The target was immunity protein 63 of a polymorphic toxin system from Kribbella.

Target sequence: MRAAAVVETVGRIVEARWPTTEAERVGLFAEVGFLDVSGGDRHFTALGGKGQWSTYDDQFLGFSLFLFEGEARPRYDELRRLLIERFGAPLEEWGPAELPAIAWNVRDLVMSMYCHSDQANCVQLALEHAERSAASERRAGAGR

Starting binder sequence: MIDLLLNINGEFVPVMVNTGEPGIAVLIERDDDGTVRAIPLPSEEVEEEPNTIPVYIERGETPEEVAERFREALPDEDFEVLFATDR

Here is the predicted structure of the unmutated complex.
């Protein structure tokens, strides 16, 4: 899988209407070529990697995808360049200065990327509905 | 949202846990062929099965607390939490 193909697929996803219902989620995942998207374990296969999707308040929230097993650092570097080229400057960076986690706001979504360079040696790419994510985080904080 | 990556018998298993939801569980299920799955569901929907190990998670837990829940439920024999991150 090439980093450019990942970015192209992300572009199609962010331009689509973000799903709310399970049927809409299945439709989006199928449209962009995600596989095994209807399992009860909420796993799916995409872009040569493995992912899981989640809900909040019975609405689709987003997904996390684990890519480029064994090639994390060079693929993270390439993705960072391409994602900045396509979507502009990140909203936020955190963690180690040389290998930060990065977040973008894209329309009504938050996209985040991590380089897991140690034993996992993979890139994590996630997309979530911003408002639903914020609501979920407020409830998590209230439970503390 | 907390993302975990587990190593179970040499297989990487992604797990997403939304700690904004009340009473969530993750069922670790191992099939006869050794395939491992992680199945999130509400805690009240958990049914005890011989091939599953439930991991119960409470609202508001941190990545470290969630990771510890997995370690307590799944002893170290061929099991490792590779990372847990908060999004």
């Amino acid at each position: 899988m090439r980093a450019a193909a990942v970015v192209e697929t992300v572009g199609r996803i962010v331009e689509a209407r973000w799903p709310t219902t399970e049927a809409e989620r299945v439709g989006l995942f199928a449209e962009v070529g995600f596989l095994d998207v209807s399992g009860g374990d909420r796993h799916f296969t995409a872009l040569g990697g493995k992912g899981q999707w989640s809900t909040y308040d019975d609405q689709f929230l987003g997904f996390s995808l684990f890519l480029f097993e064994g090639e994390a650092r060079p693929r993270y570097d390439e993705l960072r360049r391409l994602l900045i080229e396509r979507f502009g400057a990140p909203l936020e960076e955190w963690g180690p200065a040389e290998l930060p986690a990065i977040a973008w706001n894209v329309r009504d979504l938050v996209m985040s990327m991590y380089c897991h360079s140690d034993q996992a040696n993979c890139v994590q790419l996630a997309l979530e509905h911003a408002e639903r994510s914020a609501a979920s985080e407020r409830r998590a904080g209230a439970g503390r | 949202m907390i993302d975990l990556l587990l190593n179970i018998n040499g297989e990487f298993v992604p797990v997403m846990v939304n700690t904004g939801e009340p009473g969530i569980a993750v069922l670790i299920e191992r099939d006869d062929d050794g395939t491992v799955r992680a199945i999130p569901l509400p805690s009240e929907e958990v049914e005890e099965e011989p091939n599953t190990i439930p991991v119960y998670i409470e609202r508001g837990e941190t990545p470290e607390e969630v990771a510890e829940r997995f370690r307590e439920a799944l002893p170290d024999e061929d099991f490792e939490v590779l990372f847990a991150t908060d999004r």

All structures and binding effects described here were computed, and none was measured.

## Round 1: D86R

D86R left predicted binding about the same and was not kept. On strand 6 of the binder, D86 lay near the like charge of target E137, and arginine turned this repulsion into a salt bridge. However, the position lost its backbone hydrogen bond to target Y114, and binder P14 and M16 lost packing against target H43 and S64, respectively. These losses may have cancelled the electrostatic gain.

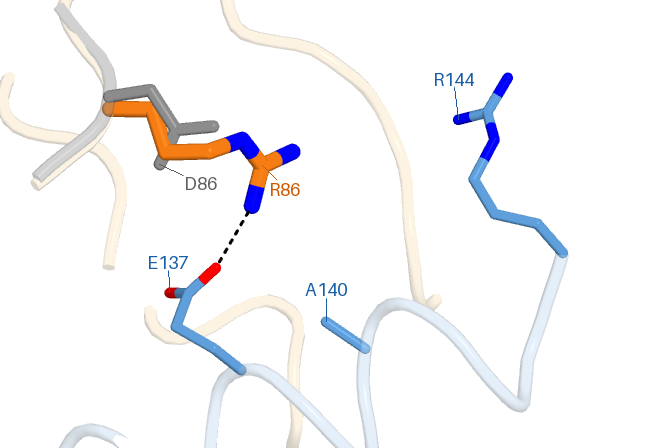
D86R near target E137, A140 and R144, with the old side chain gray, the new one orange and target residues blue. Each close-up shows one of several predicted models, with close polar atoms joined by dashes; a bond that most other predictions lack is treated as absent in the text.

## Round 2: P40L

The P40L mutant underperformed the starting design in silico. Proline and leucine at this strand 4 position both packed against target R42, so the contacts did not explain the decline. Proline restricts the backbone, and that rigidity may have been useful.

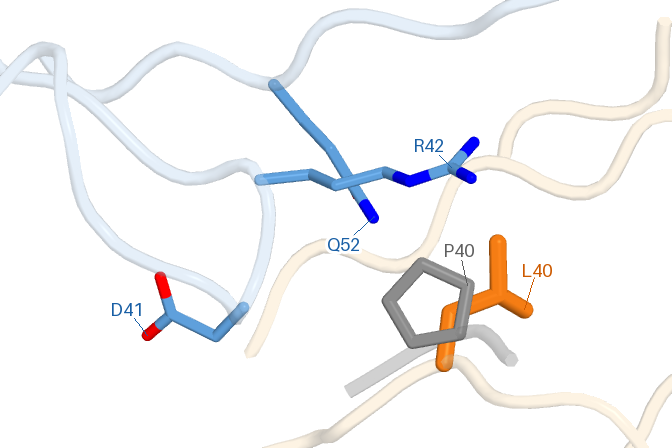
P40L beside target D41, R42 and Q52.

## Round 3: G20E

With G20E, predicted binding was far weaker. Binder G20 sat in a loop that just grazed target Y56, S136, R139 and A140. The mutant could not be placed reliably on the target, possibly because the loop needed glycine's small size or its backbone freedom.

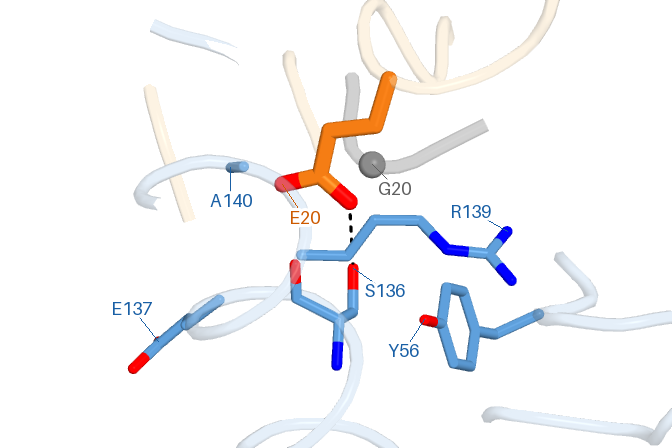
G20E among target Y56, S136, E137, R139 and A140.

## Round 4: R87Y

R87Y weakened predicted binding. The binder's C-terminal arginine had packed against target Y114, A126 and E128 and formed a salt bridge with E128. Tyrosine still rested on A126 and E128 but lost the bridge and the Y114 contact. Although binder F83 now reached target C122 and binder T85 hydrogen-bonded to target Q124, the bulky, rigid ring apparently suited the site poorly.

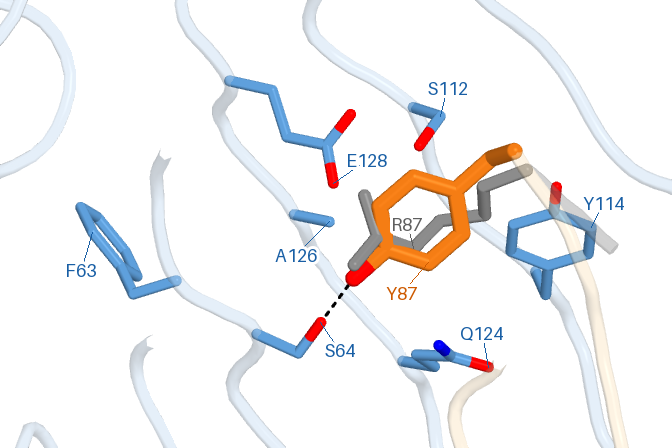
R87Y with target F63, S64, S112, Y114, Q124, A126 and E128.

## Round 5: V15W/L82Q/F83W

The triple mutant V15W/L82Q/F83W underperformed by a wide margin in silico, and its placement was uncertain. On strand 2, binder V15 had only brushed target Q52. On strand 6, L82 had packed against target A120, and F83 against target F66, H116 and A120. The tryptophans may have crowded the interface, and glutamine may have spoiled a nonpolar contact, but their effects could not be separated.

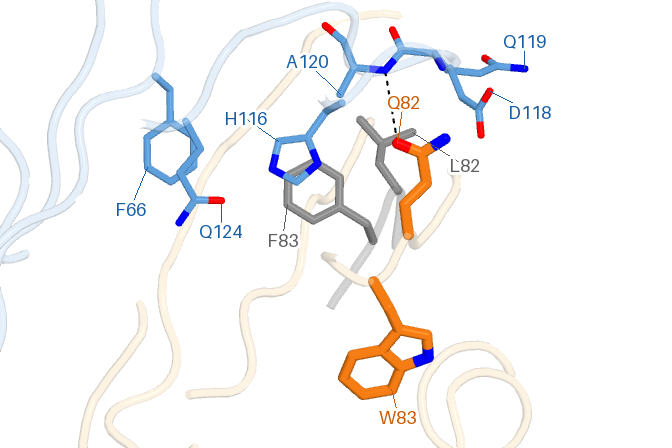
L82Q/F83W facing target F66, H116, D118, Q119, A120 and Q124.

## Round 6: R87V

R87V strengthened predicted binding and gave a new best design. Valine gave up the salt bridge to target E128 but, unlike tyrosine, packed against both Y114 and A126. A compact side chain that favors strand conformations plausibly fitted better here.

Elsewhere, binder E80 and T85 gained hydrogen bonds to target Q119 and Q124, respectively, while binder D3 stopped packing on Q124. Binder M1 met target L61 and lost its backbone hydrogen bond to target E137.

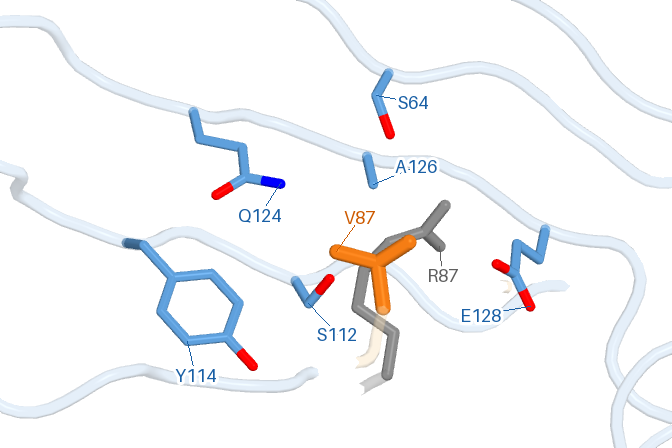
R87V with target S64, S112, Y114, Q124, A126 and E128.

## Round 7: E21Y

Added to the R87V design, E21Y made predicted binding weaker. Like glutamate, tyrosine at this loop position packed against target Y56 and hydrogen-bonded to the backbone of target D57. It also reached target R139, as did the backbone of binder G20. Binder R59, however, lost its packing on R139, and M16 and P40 lost theirs on target F63 and R42. The new contacts seemed to come at the expense of existing ones.

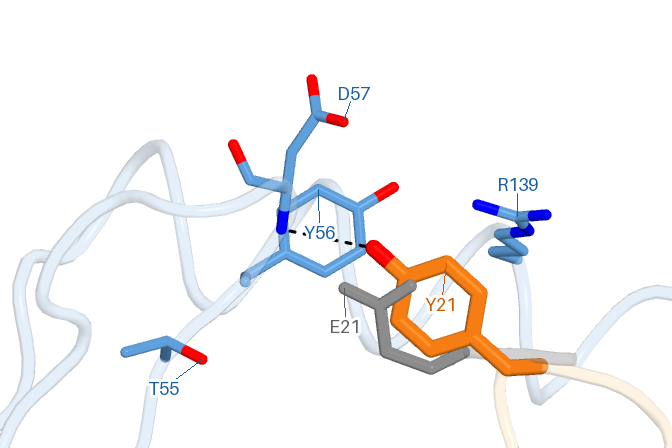
E21Y near target T55, Y56, D57 and R139.

## Round 8: D86R

Tried again with V87 present, D86R outperformed the best design so far in silico and was kept. Arginine again replaced the repulsion from target E137 with a salt bridge, but now the backbone hydrogen bond to target Y114 survived, as did the other contacts. The contrast with round 1 suggested that the charge pair paid off when the neighboring residue let the strand stay in place.

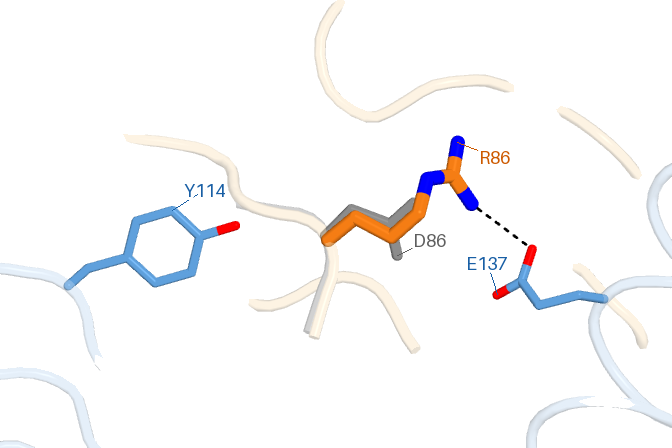
D86R with target Y114 and E137.

## Round 9: E29R/R59Q/T62R

Predicted binding was stronger with E29R/R59Q/T62R, and all three mutations were carried forward. Binder position 29, on strand 3, made no stable target contact before or after. In a binder loop, R59 had packed against target R139 and G143. Glutamine kept the G143 contact and hydrogen-bonded to the R139 backbone, without bringing a positive charge to that arginine.

T62 had scarcely met target R144, whereas R62 placed a like charge near it. Binder M1 also gained a backbone hydrogen bond to target E128, and F83 lost contact with target C122. This round alone could not show which mutation was responsible for the gain.

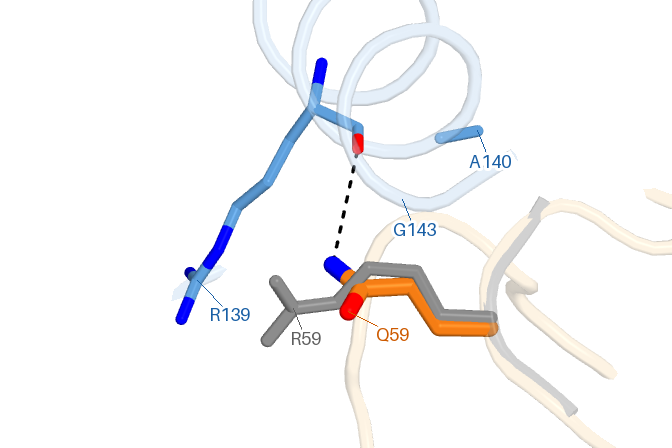
R59Q beside target R139, A140 and G143.

## Round 10: E21Y

On the updated binder, E21Y again underperformed in silico. Tyrosine kept the contacts with target Y56 and D57 and added R139, as before. This time binder M1 lost its packing on target G62 and switched its backbone hydrogen bond from target E128 to E137. On both backgrounds, the ring's added packing came with losses elsewhere.

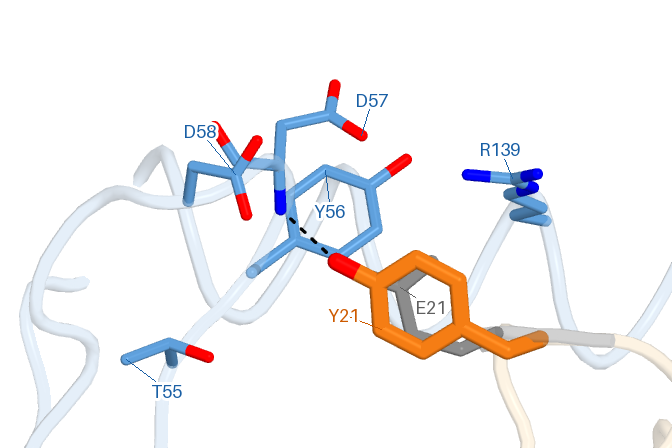
E21Y alongside target T55, Y56, D57, D58 and R139.

## Round 11: R62E

R62E led to weaker predicted binding. Glutamate formed a salt bridge with target R144 in place of a like-charge pairing, so the local chemistry did not account for the result. Binder M1 again switched its hydrogen bond to target E137 and lost packing on target G62 and E128, which may have mattered more than a charge pair at the target's probably mobile C-terminus.

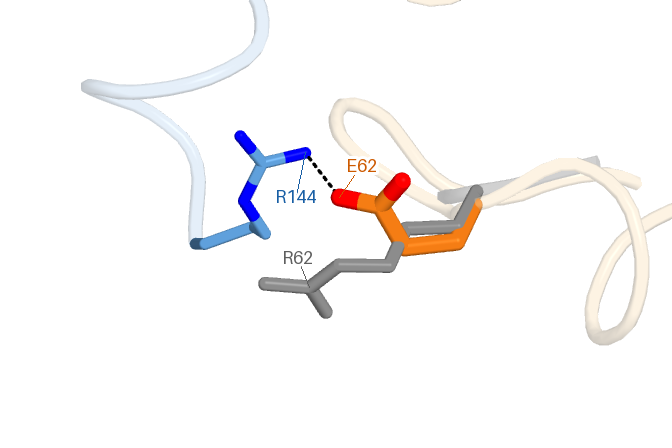
R62E next to target R144.

## Round 12: G20T

Predicted binding fell sharply with G20T, and no reliable complex emerged. Threonine is neutral and shorter than the glutamate tried earlier, so charge alone could not explain both results. The binder loop more likely had little tolerance for a side chain where it passed target Y56, S136, R139 and A140.

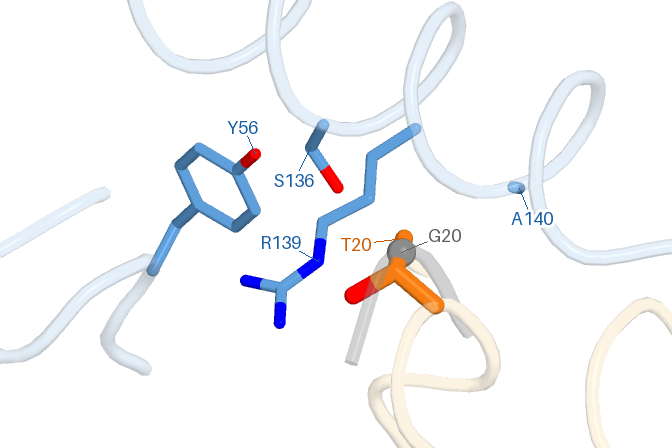
G20T among target Y56, S136, R139 and A140.

## Round 13: G20A/E21Y/Q59R

G20A/E21Y/Q59R greatly underperformed the best design so far in silico. Binder A20 packed against target Y56, S136 and R139, with a backbone hydrogen bond to R139, and Y21 repeated its earlier contacts. Binder R59 kept glutamine's contacts but set a positive charge beside R139, while M1 again left target E128 for E137. E21Y had been unfavorable alone, and crowding at position 20 or repulsion at 59 may have added to the loss.

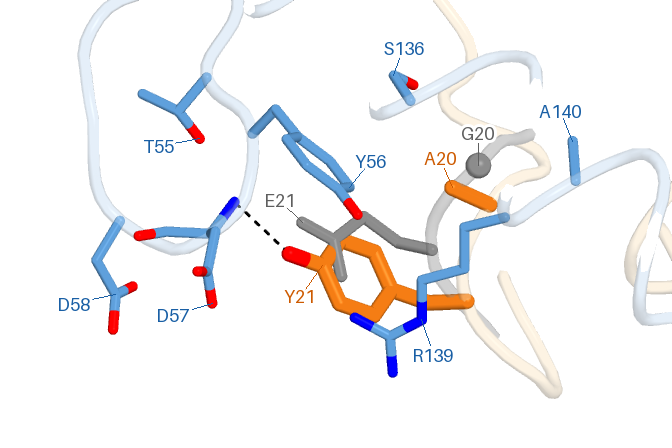
G20A/E21Y with target T55, Y56, D57, D58, S136, R139 and A140.

## Round 14: P40L

Returning to P40L once more gave weaker predicted binding. Binder P40 now packed against target D41 as well as R42, whereas leucine only skimmed R42. Both tests were consistent with proline holding this part of the strand in a favorable shape.

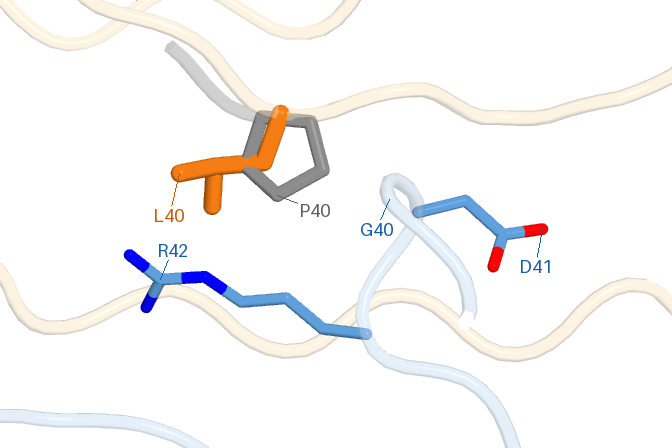
P40L beside target G40, D41 and R42.

## Round 15: G20A/P40L/Q59R

The combination G20A/P40L/Q59R made predicted binding much weaker. Binder A20 pressed against target Y56, S136, R139 and A140, while the adjacent E21 lost its packing on Y56. L40 made no lasting contact, and R59 brought a like charge to target R139 without glutamine's hydrogen bond. G20A and Q59R were common to this round and round 13, but neither was tested alone.

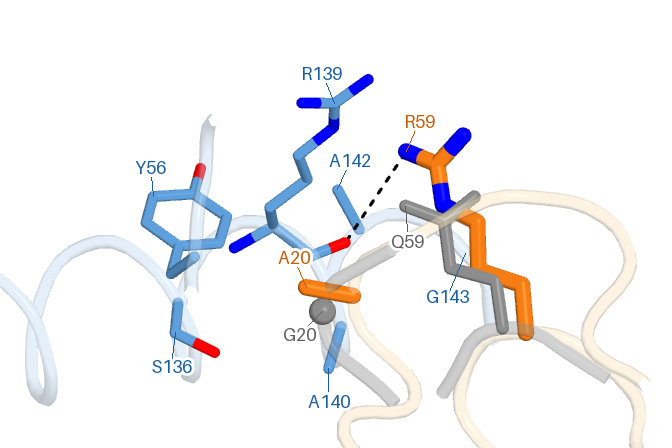
G20A/Q59R near target Y56, S136, R139, A140, A142 and G143.

## Round 16: R62S

R62S underperformed in silico. Serine removed the like charge near target R144 and hardly contacted that residue, while binder M1 again exchanged its hydrogen bond to target E128 for one to E137. Since both glutamate and serine fared worse than arginine, R62 may have helped indirectly, perhaps through the binder's overall charge or its seating on the target.

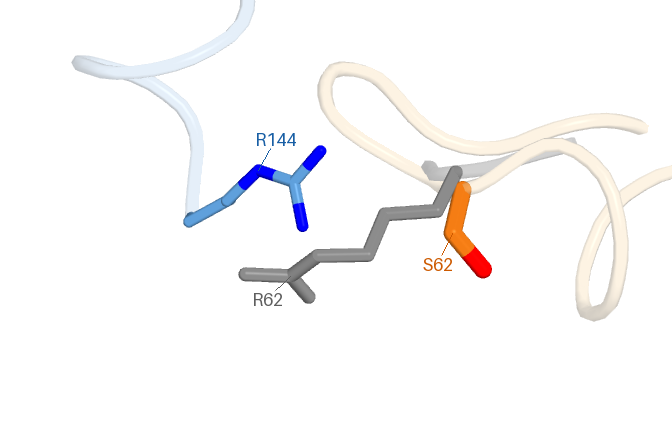
R62S next to target R144.

## The final design and the target's preferences

The best design overall came from round 9 and carried E29R/R59Q/T62R/D86R/R87V. Its predicted binding was far stronger than that of the starting design, and its interface was modelled with confidence.

Final binder sequence: MIDLLLNINGEFVPVMVNTGEPGIAVLIRRDDDGTVRAIPLPSEEVEEEPNTIPVYIEQGERPEEVAERFREALPDEDFEVLFATRV

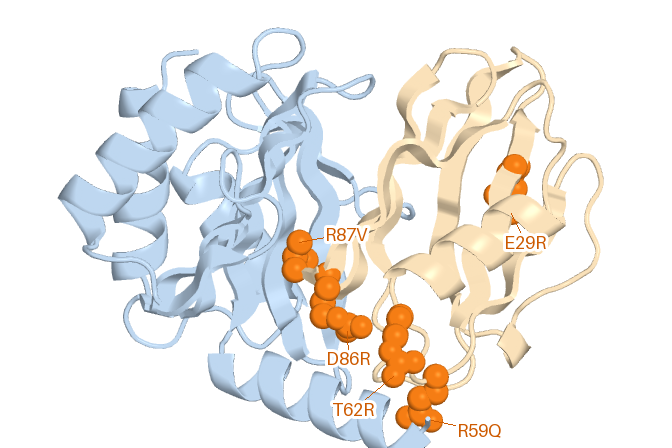
The final complex, with the target pale blue, the binder pale orange and side chains that differ from the start as orange spheres.

The modelled interface rested largely on the target's strands. The backbones of binder F12, P14, V15 and M16 hydrogen-bonded to target H43, K50 and Q52. Nonpolar M1, M16 and F83 packed around target L61, F63 and F66, while polar D3, N18 and T85 hydrogen-bonded to target residues including S64, S136 and Q124. Most of these positions were never varied, so their importance was inferred from contacts.

At the end of binder strand 6, the predictions favored compact valine at 87 against target A126, together with arginine at 86 pairing with target E137 while keeping its backbone bond to Y114. They also favored glycine at binder position 20, glutamate over tyrosine at 21, proline at 40 and arginine at 62. Neutral glutamine at 59 appeared to suit target R139, although it was only assessed in combination.

The predictions argued against side chains at binder position 20, a bulky ring at 21 or 87, and the joint replacement of V15, L82 and F83 tried here. Added packing or a new salt bridge was not enough in itself, and tended to disappoint when contacts along the binder's strands were lost in exchange.